A minibinder for the MTTase N-terminal domain

The starting design is a helical minibinder of 83 residues that lays its second and third helices against a mostly helical patch of its target, the MTTase N-terminal domain of tRNA-2-methylthio-N(6)-dimethylallyladenosine synthase from Chlorobium phaeobacteroides. All structures and binding effects described here are computed, and none has been measured.

Target sequence: KKVYIRTFGCQMNQADTEIITALLQDEGYVMTGSEERADLVILNTCAVRENAVEKILHTLDHMKGKRRSRPGLLVGVIGCVPQYYREKMFGMADGIDFLAGPDTYRQLPAMIANAGQ

Starting design: SSPVEQILEEAIRRLSPEERRGIGGTVREWRRELEARWPAYSRLIRELRRDGNLRQADRVERRMMERFIQGLILRVREAKRRQ

The two are predicted to dock like this:
Amino acid sequence: KKVYIRTFGCQMNQADTEIITALLQDEGYVMTGSEERADLVILNTCAVRENAVEKILHTLDHMKGKRRSRPGLLVGVIGCVPQYYREKMFGMADGIDFLAGPDTYRQLPAMIANAGQ
Amino acid sequence: SSPVEQILEEAIRRLSPEERRGIGGTVREWRRELEARWPAYSRLIRELRRDGNLRQADRVERRMMERFIQGLILRVREAKRRQ
């Protein structure tokens, strides 16, 4: 199963991408540099600001069109934004299959499995 | 010394003498940001080890540590370009 991670923000946020990559690779996921070939897209953001939220919402809106032609595609949001907003994010945007902040990264494989059912 | 101090010391060690000049503010800001995040990351590593996932915990820790080291170096270099 192929995973594409798009990392928004500064150098600190890239640590979360490294953590997630390590956790998912141990579960048999393969990282890809191609969003178009991915079975799973993860959006990683850490800045809790209106600009960071707007970027995520815009990206999610853009992906709606791609999801119509790829019904098995899963989209998740990780980092400080979902840590701060939690369940509220589902009301802010359509097309989010799962959320994880640093406190729940360990549960990501289970979240992904549940979302794909 | 603490893992946060080890990260700061290693990042500074990798900088040139010229790059080290006048970076106290940048280092203090990075320390504050890292310390705010550290409890969650430390807990993740500890829980991985508790579950018996020792190789995974070590790999995650090493990747995380290196990323934080590089992140400070990059922030220092960015700040120098603005001067």
């Amino acid at each position: 199963k192929k995973v594409y991670i798009r990392t928004f923000g500064c150098q600190m946020n890239q640590a979360d991408t490294e953590i997630i990559t390590a956790l998912l690779q141990d579960e048999g996921y393969v990282m890809t540099g191609s969003e178009e070939r991915a079975d799973l897209v993860i959006l990683n953001t850490c800045a809790v600001r209106e600009n960071a939220v707007e970027k995520i919402l815009h990206t999610l809106d853009h992906m709606k069109g791609k999801r119509r032609s790829r019904p098995g595609l899963l989209v998740g949001v990780i980092g400080c934004v979902p840590q701060y907003y939690r369940e509220k994010m589902f009301g802010m945007a359509d097309g989010i299959d799962f959320l994880a902040g640093p406190d729940t990264y360990r549960q990501l494989p289970a979240m992904i499995a549940n979302a794909g059912q | 010394s603490s893992p946060v101090e080890q990260i700061l010391e290693e990042a500074i060690r990798r900088l040139s003498p010229e790059e080290r000049r006048g970076i106290g503010g940048t280092v203090r800001e990075w320390r504050r940001e890292l310390e705010a995040r550290w409890p969650a990351y430390s807990r993740l590593i500890r829980e991985l080890r508790r579950d018996g996932n020792l190789r995974q915990a070590d790999r995650v820790e090493r990747r995380m540590m290196e990323r934080f080291i590089q992140g400070l170096i990059l922030r220092v270099r960015e700040a120098k370009r603005r001067q």

The binder's Trp30, Leu34, Arg37 and Phe68 gather around the target's Met12, while its Tyr41, Val60 and Met64 cover the target's Ile19. Salt bridges tie the binder to the target's Asp16, Glu18, Asp26 and Arg106. Each trial makes one replacement in the best design so far, called the template, and is judged against it.

Trial 1 is R75A, on binder helix 3, where Arg75 has no lasting contact with the target. The bottom line is poorer predicted binding. The variant cannot be placed reliably on the target, and the template's contacts do not explain the loss.

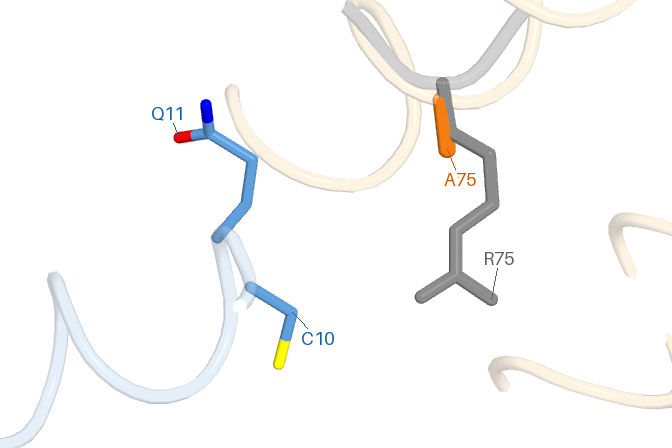
R75A near target Cys10 and Gln11, with the old side chain in gray, the new one in orange and target residues in blue. In every panel, a dashed line is a polar contact in that particular model; some don't hold up in repeat predictions, and the text doesn't count them.

Trial 2, E47W, replaces a helix 2 glutamate that lies against the target's Arg106 and pairs with its charge. According to the structural model, E47W greatly decreases binding. No dependable bound arrangement emerges. Tryptophan removes the negative charge and adds bulk, and either change could be responsible.

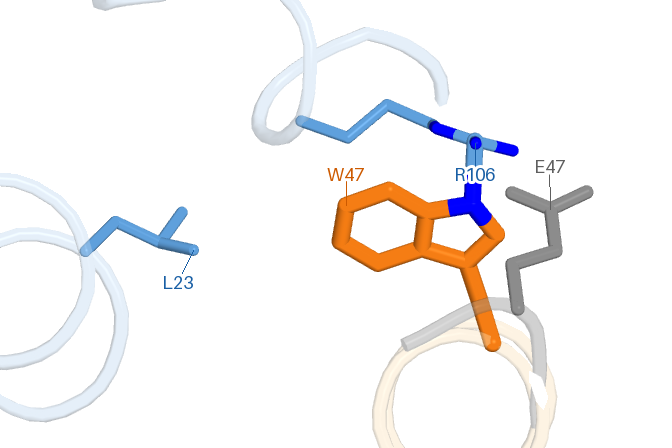
E47W with target Leu23 and Arg106.

Trial 3 is R37L. On binder helix 2, Arg37 rests on the target's Met12 and forms a salt bridge with its Asp16. The variant is predicted to bind more weakly than the template. Its placement is uncertain, but a likely cause is that leucine, though a reasonable neighbor for methionine, offers nothing to an aspartate.

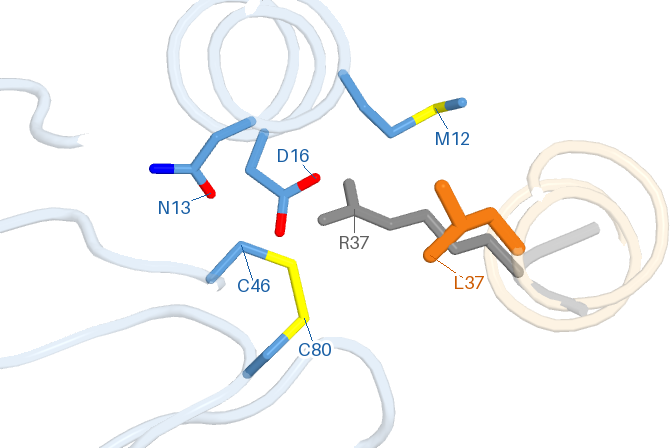
R37L laid onto the template's pose, with target Met12, Asn13 and Asp16.

Trial 4, G71L, adds a side chain on helix 3 where glycine only grazes the target's Gln11. The prediction comes down to poorer binding. The complex is left ill defined, so it is only a guess that leucine crowds a spot where the helix passes close to the target.

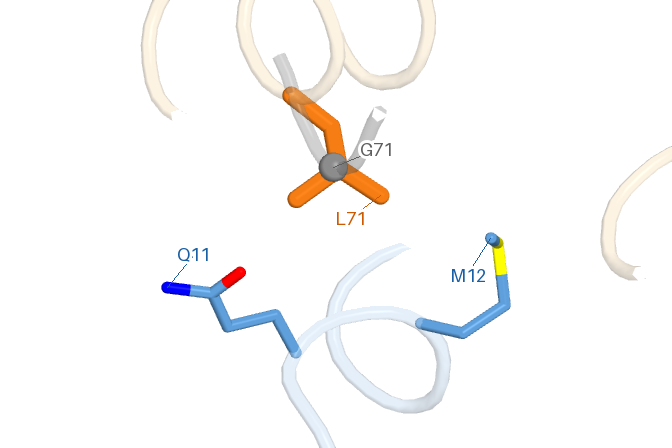
G71L beside target Gln11 and Met12.

Trial 5, R37M, returns to the arginine that touches the target's Met12 and Asp16. In the model, this replacement decreases binding, and no clear docking position is found. Methionine is long and flexible like arginine but uncharged, which suggests that shape alone cannot stand in for the salt bridge.

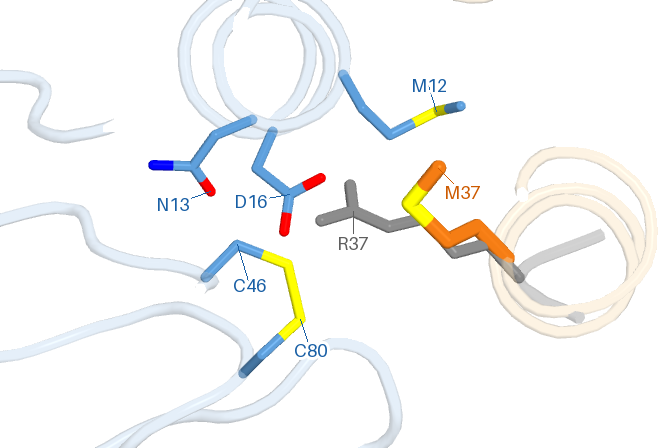
R37M laid onto the template's pose, with target Met12, Asn13 and Asp16.

Trial 6 is Q56G. The binder's Gln56, on helix 3, lies against the target's Leu23 and Asp26 and hydrogen bonds to the latter. The variant is expected to bind more weakly than the template, and how it would sit is unclear. Glycine gives up the side chain and tends to loosen helices, so both effects may contribute.

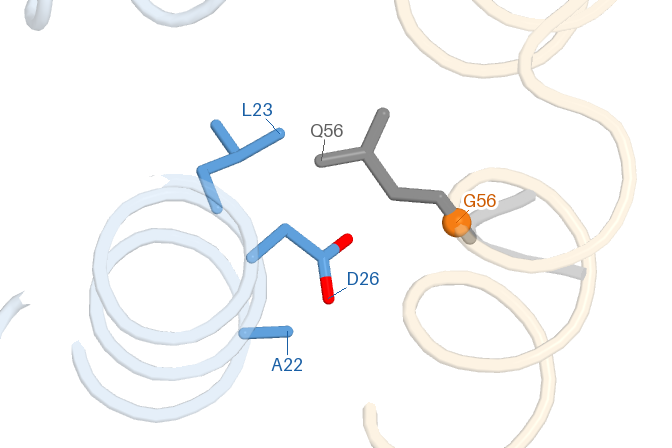
Q56G with target Ala22, Leu23 and Asp26.

Trial 7, L48E, changes a helix 2 leucine that nestles against the target's Leu23 and Arg106. The upshot is much poorer predicted binding, with no trustworthy complex. An acid near arginine might seem attractive, but this spot probably needs a nonpolar surface for the target's leucine and the hydrocarbon stem of its arginine.

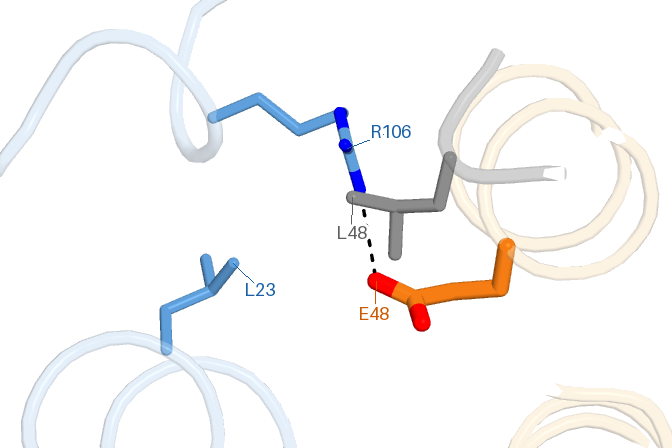
L48E with target Leu23 and Arg106.

Trial 8 is R59Y, at a helix 3 arginine that forms a salt bridge with the target's Asp26. The structural model has binding decrease sharply, and the variant finds no settled position. Tyrosine can donate a hydrogen bond, but it lacks the positive charge that this aspartate appears to favor.

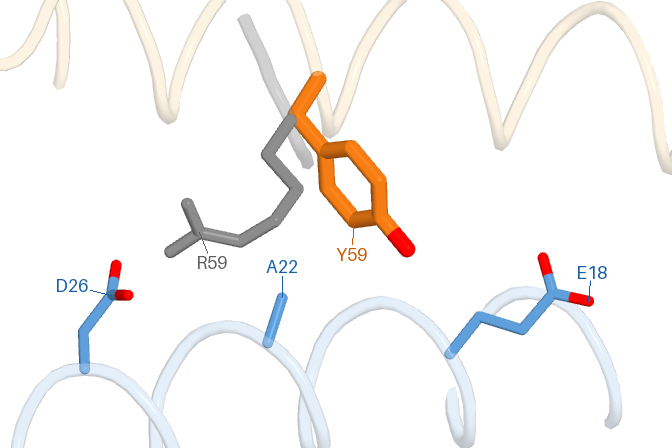
R59Y with target Glu18, Ala22 and Asp26.

Trial 9, N53R, falls in the loop between binder helices 2 and 3, where Asn53 makes no consistent target contact. The variant is predicted to bind more strongly than the template. The new arginine forms a salt bridge with the target's Glu27, and elsewhere the binder's Ala40 meets the target's Pro102. The longer, charged side chain plausibly helps by reaching an acid that asparagine cannot. N53R is carried forward into the template.

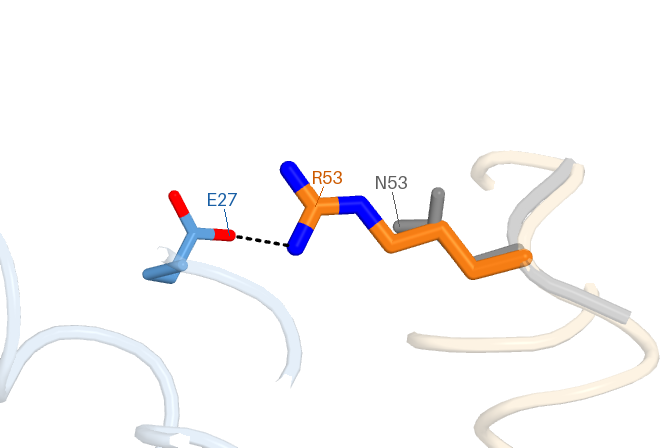
N53R with target Glu27.

Trial 10 is E47F, again at the glutamate that leans on the target's Arg106 and balances its charge. The bottom line is far poorer predicted binding, with the bound geometry unresolved. Two aromatic residues now behave alike here, consistent with a preference for an acid or a slimmer side chain.

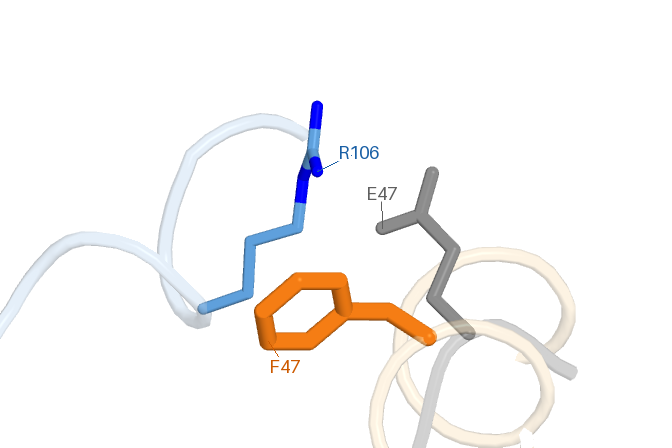
E47F with target Arg106.

Trial 11, R59M, exchanges the arginine paired with the target's Asp26 for a flexible, neutral residue. According to the model, binding decreases greatly, and no reliable placement results. Since methionine and tyrosine both do badly, the missing charge is a better explanation than the bulk of a ring.

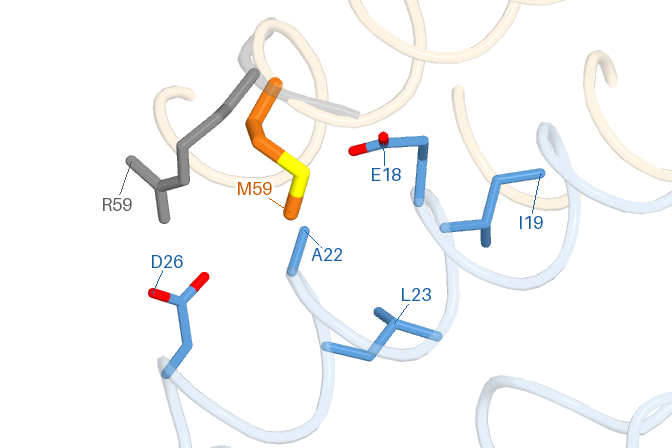
R59M laid onto the template's pose, with target Glu18, Ala22 and Asp26.

Trial 12 is L44Y, on helix 2, where leucine sits against the target's Arg106. The variant is expected to bind much more weakly than the template. Its contacts cannot be read with confidence, but tyrosine may be too long and rigid for the space that leucine fills.

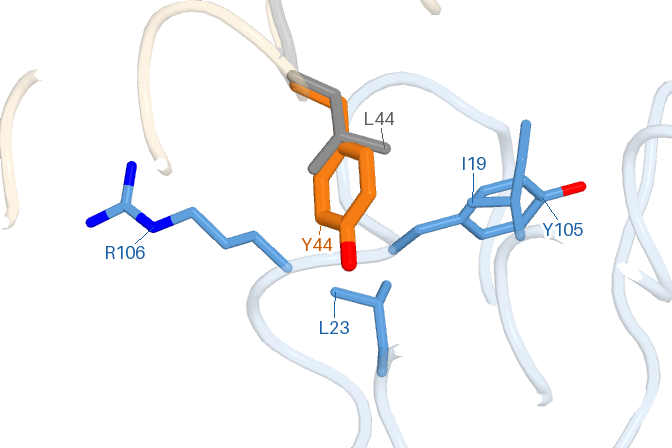
L44Y laid onto the template's pose, with target Ile19, Leu23, Tyr105 and Arg106.

Trial 13 is R37H. In the present template, the binder's Arg37 touches the target's Met12, hydrogen bonds to that residue's backbone and to Asn13, and pairs with Asp16. The prediction amounts to far poorer binding, without a well-defined complex. Histidine is shorter and mostly neutral, so it probably cannot sustain this network.

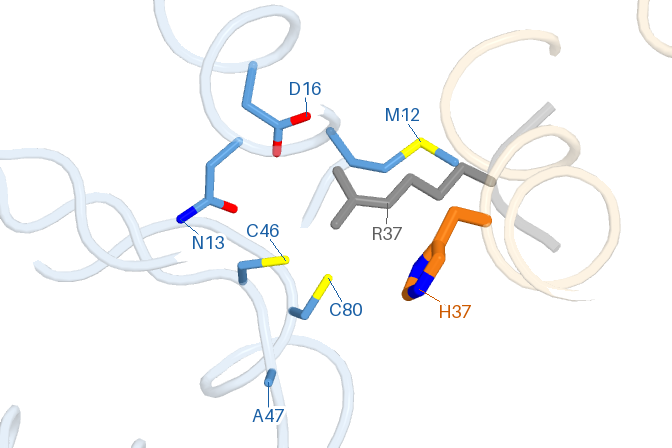
R37H with target Met12, Asn13 and Asp16.

Trial 14, L74F, enlarges a helix 3 leucine that touches the target's Gln11 in the template. In the structural model, binding is essentially unaffected. Phenylalanine rests on the same glutamine, and the larger nonpolar surface apparently gains little from a polar partner. The template keeps its leucine.

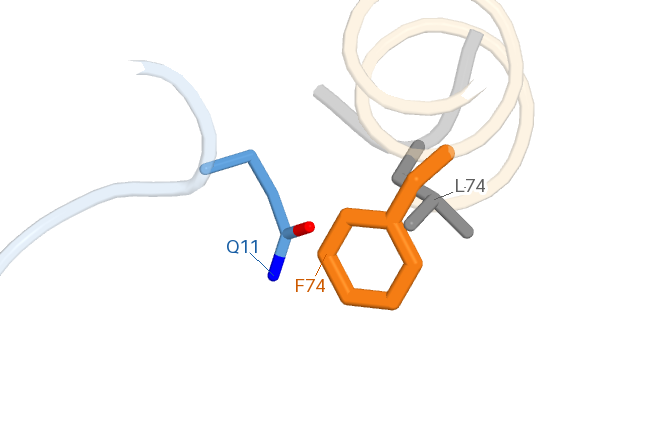
L74F with target Gln11.

Trial 15, R37V, puts a short, branched residue in place of the arginine that engages the target's Met12, Asn13 and Asp16. The variant is predicted to show weaker binding than the template. The binder docks differently, with its Val37 against the target's Gln83 and Tyr84. This shift suggests that the arginine's polar contacts help set the binder's position.

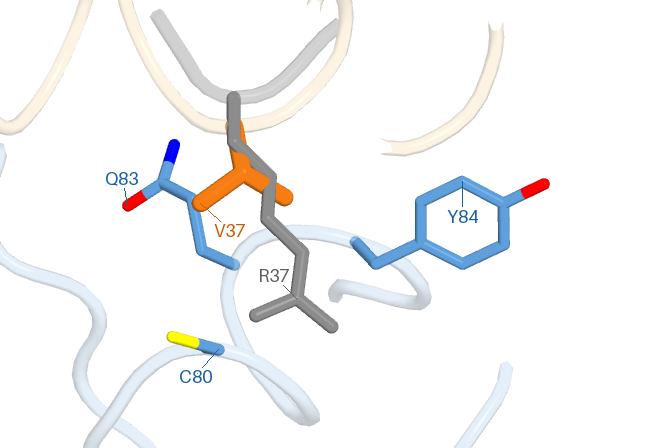
R37V with the old binder laid onto the new pose, near target Cys80, Gln83 and Tyr84.

Trial 16 is F68L, on helix 3, where the phenylalanine ring contacts the target's Met12 and Ala15. The upshot is greatly improved predicted binding. Leucine keeps only the contact with Ala15. Farther along the binder, Glu78 gains a hydrogen bond to the target's Gln11, while Leu74 loses touch with that residue. A smaller nonpolar side chain may let the helix seat more comfortably. F68L joins N53R in the template.

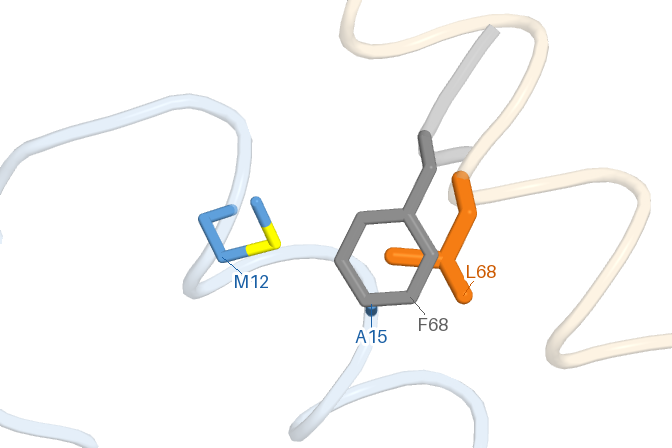
F68L with target Met12 and Ala15.

Trial 17, R67A, shortens the neighboring arginine. It lies across the target's Gln14, Ala15 and Glu18, though without the salt bridge to Glu18 that it has in the starting design. According to the model, R67A increases binding. Alanine touches the same residues, the binder's Arg63 now reaches the target's Thr21, and the binder's Arg75 rests on and hydrogen bonds to the target's Gln11. The bridge from binder Arg53 to target Glu27 is lost. Alanine is small and favors helices, so it plausibly allows a snugger fit. R67A is carried forward too.

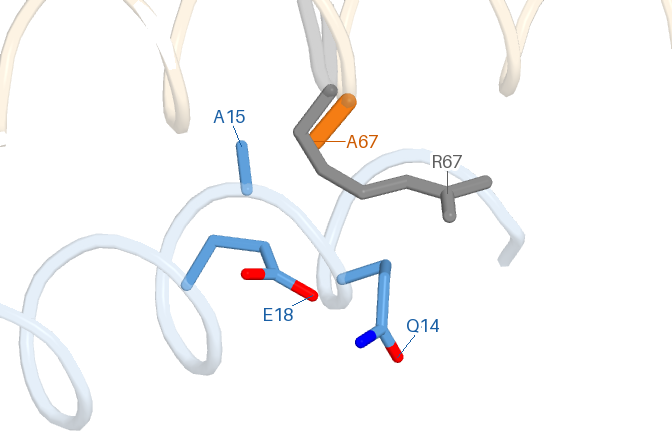
R67A with target Gln14, Ala15 and Glu18.

Trial 18 is W30Y, at a helix 2 tryptophan that covers the target's Gln11 and Met12. The variant is expected to bind on par with the template. Tyrosine retains only the Met12 contact, but the binder's Leu68 now also touches that methionine, and its Arg53 regains the bridge to the target's Glu27. These changes may offset one another, and the template stays as it is.

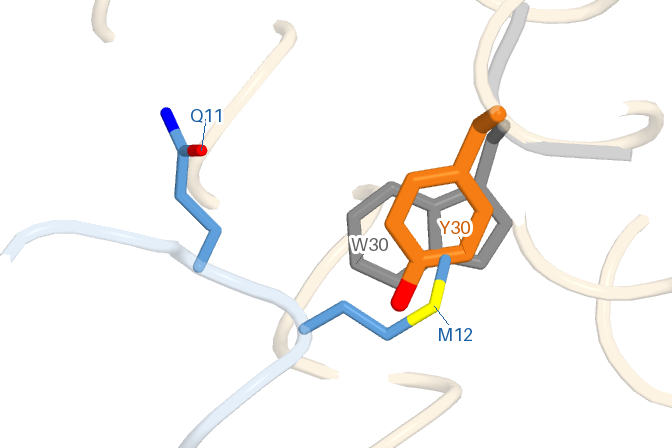
W30Y with target Gln11 and Met12.

The best design overall is N53R/R67A/F68L. It is predicted to bind far better than the starting design, and its interface is modelled with confidence.

Final design: SSPVEQILEEAIRRLSPEERRGIGGTVREWRRELEARWPAYSRLIRELRRDGRLRQADRVERRMMEALIQGLILRVREAKRRQ

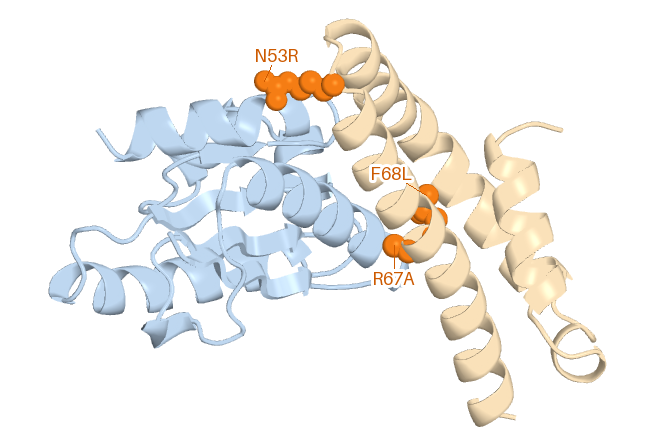
The final complex, with the target in pale blue, the binder in pale orange and the side chains of N53R/R67A/F68L as orange spheres.

The predictions favor a binder that answers this target's charges. Arginine is preferred at binder position 37, facing the target's Asp16, and at 59, facing its Asp26, over every alternative tried. Glutamine at 56, which hydrogen bonds to the same Asp26, does better than glycine. Beside the target's Arg106, glutamate at 47 is strongly preferred to an aromatic residue, although in the final design the salt bridge there comes from the binder's untested Asp51. Arginine is also favored at 53 and 75, for less certain reasons. The binder's Arg53 ends up near the like charge of the target's Arg106, and its Arg75 matters even before it steadily contacts the target's Gln11.

Among the nonpolar contacts, the predictions favor fit over size. Leucine suits binder positions 44 and 48, against the target's Arg106, while alanine at 67 and leucine at 68 do better than the larger originals opposite the target's Ala15. Either tryptophan or tyrosine serves at 30, over the target's Met12. The binder's Tyr41, Val60 and Met64 cover the target's Ile19 in both the starting and final designs, but no trial tests them. The things to avoid, on these predictions, are removing the positive charge at 37 or 59, putting an acid at 48, placing aromatic rings at 44 or 47, and loading bulky side chains onto helix 3 at 67, 68 or 71.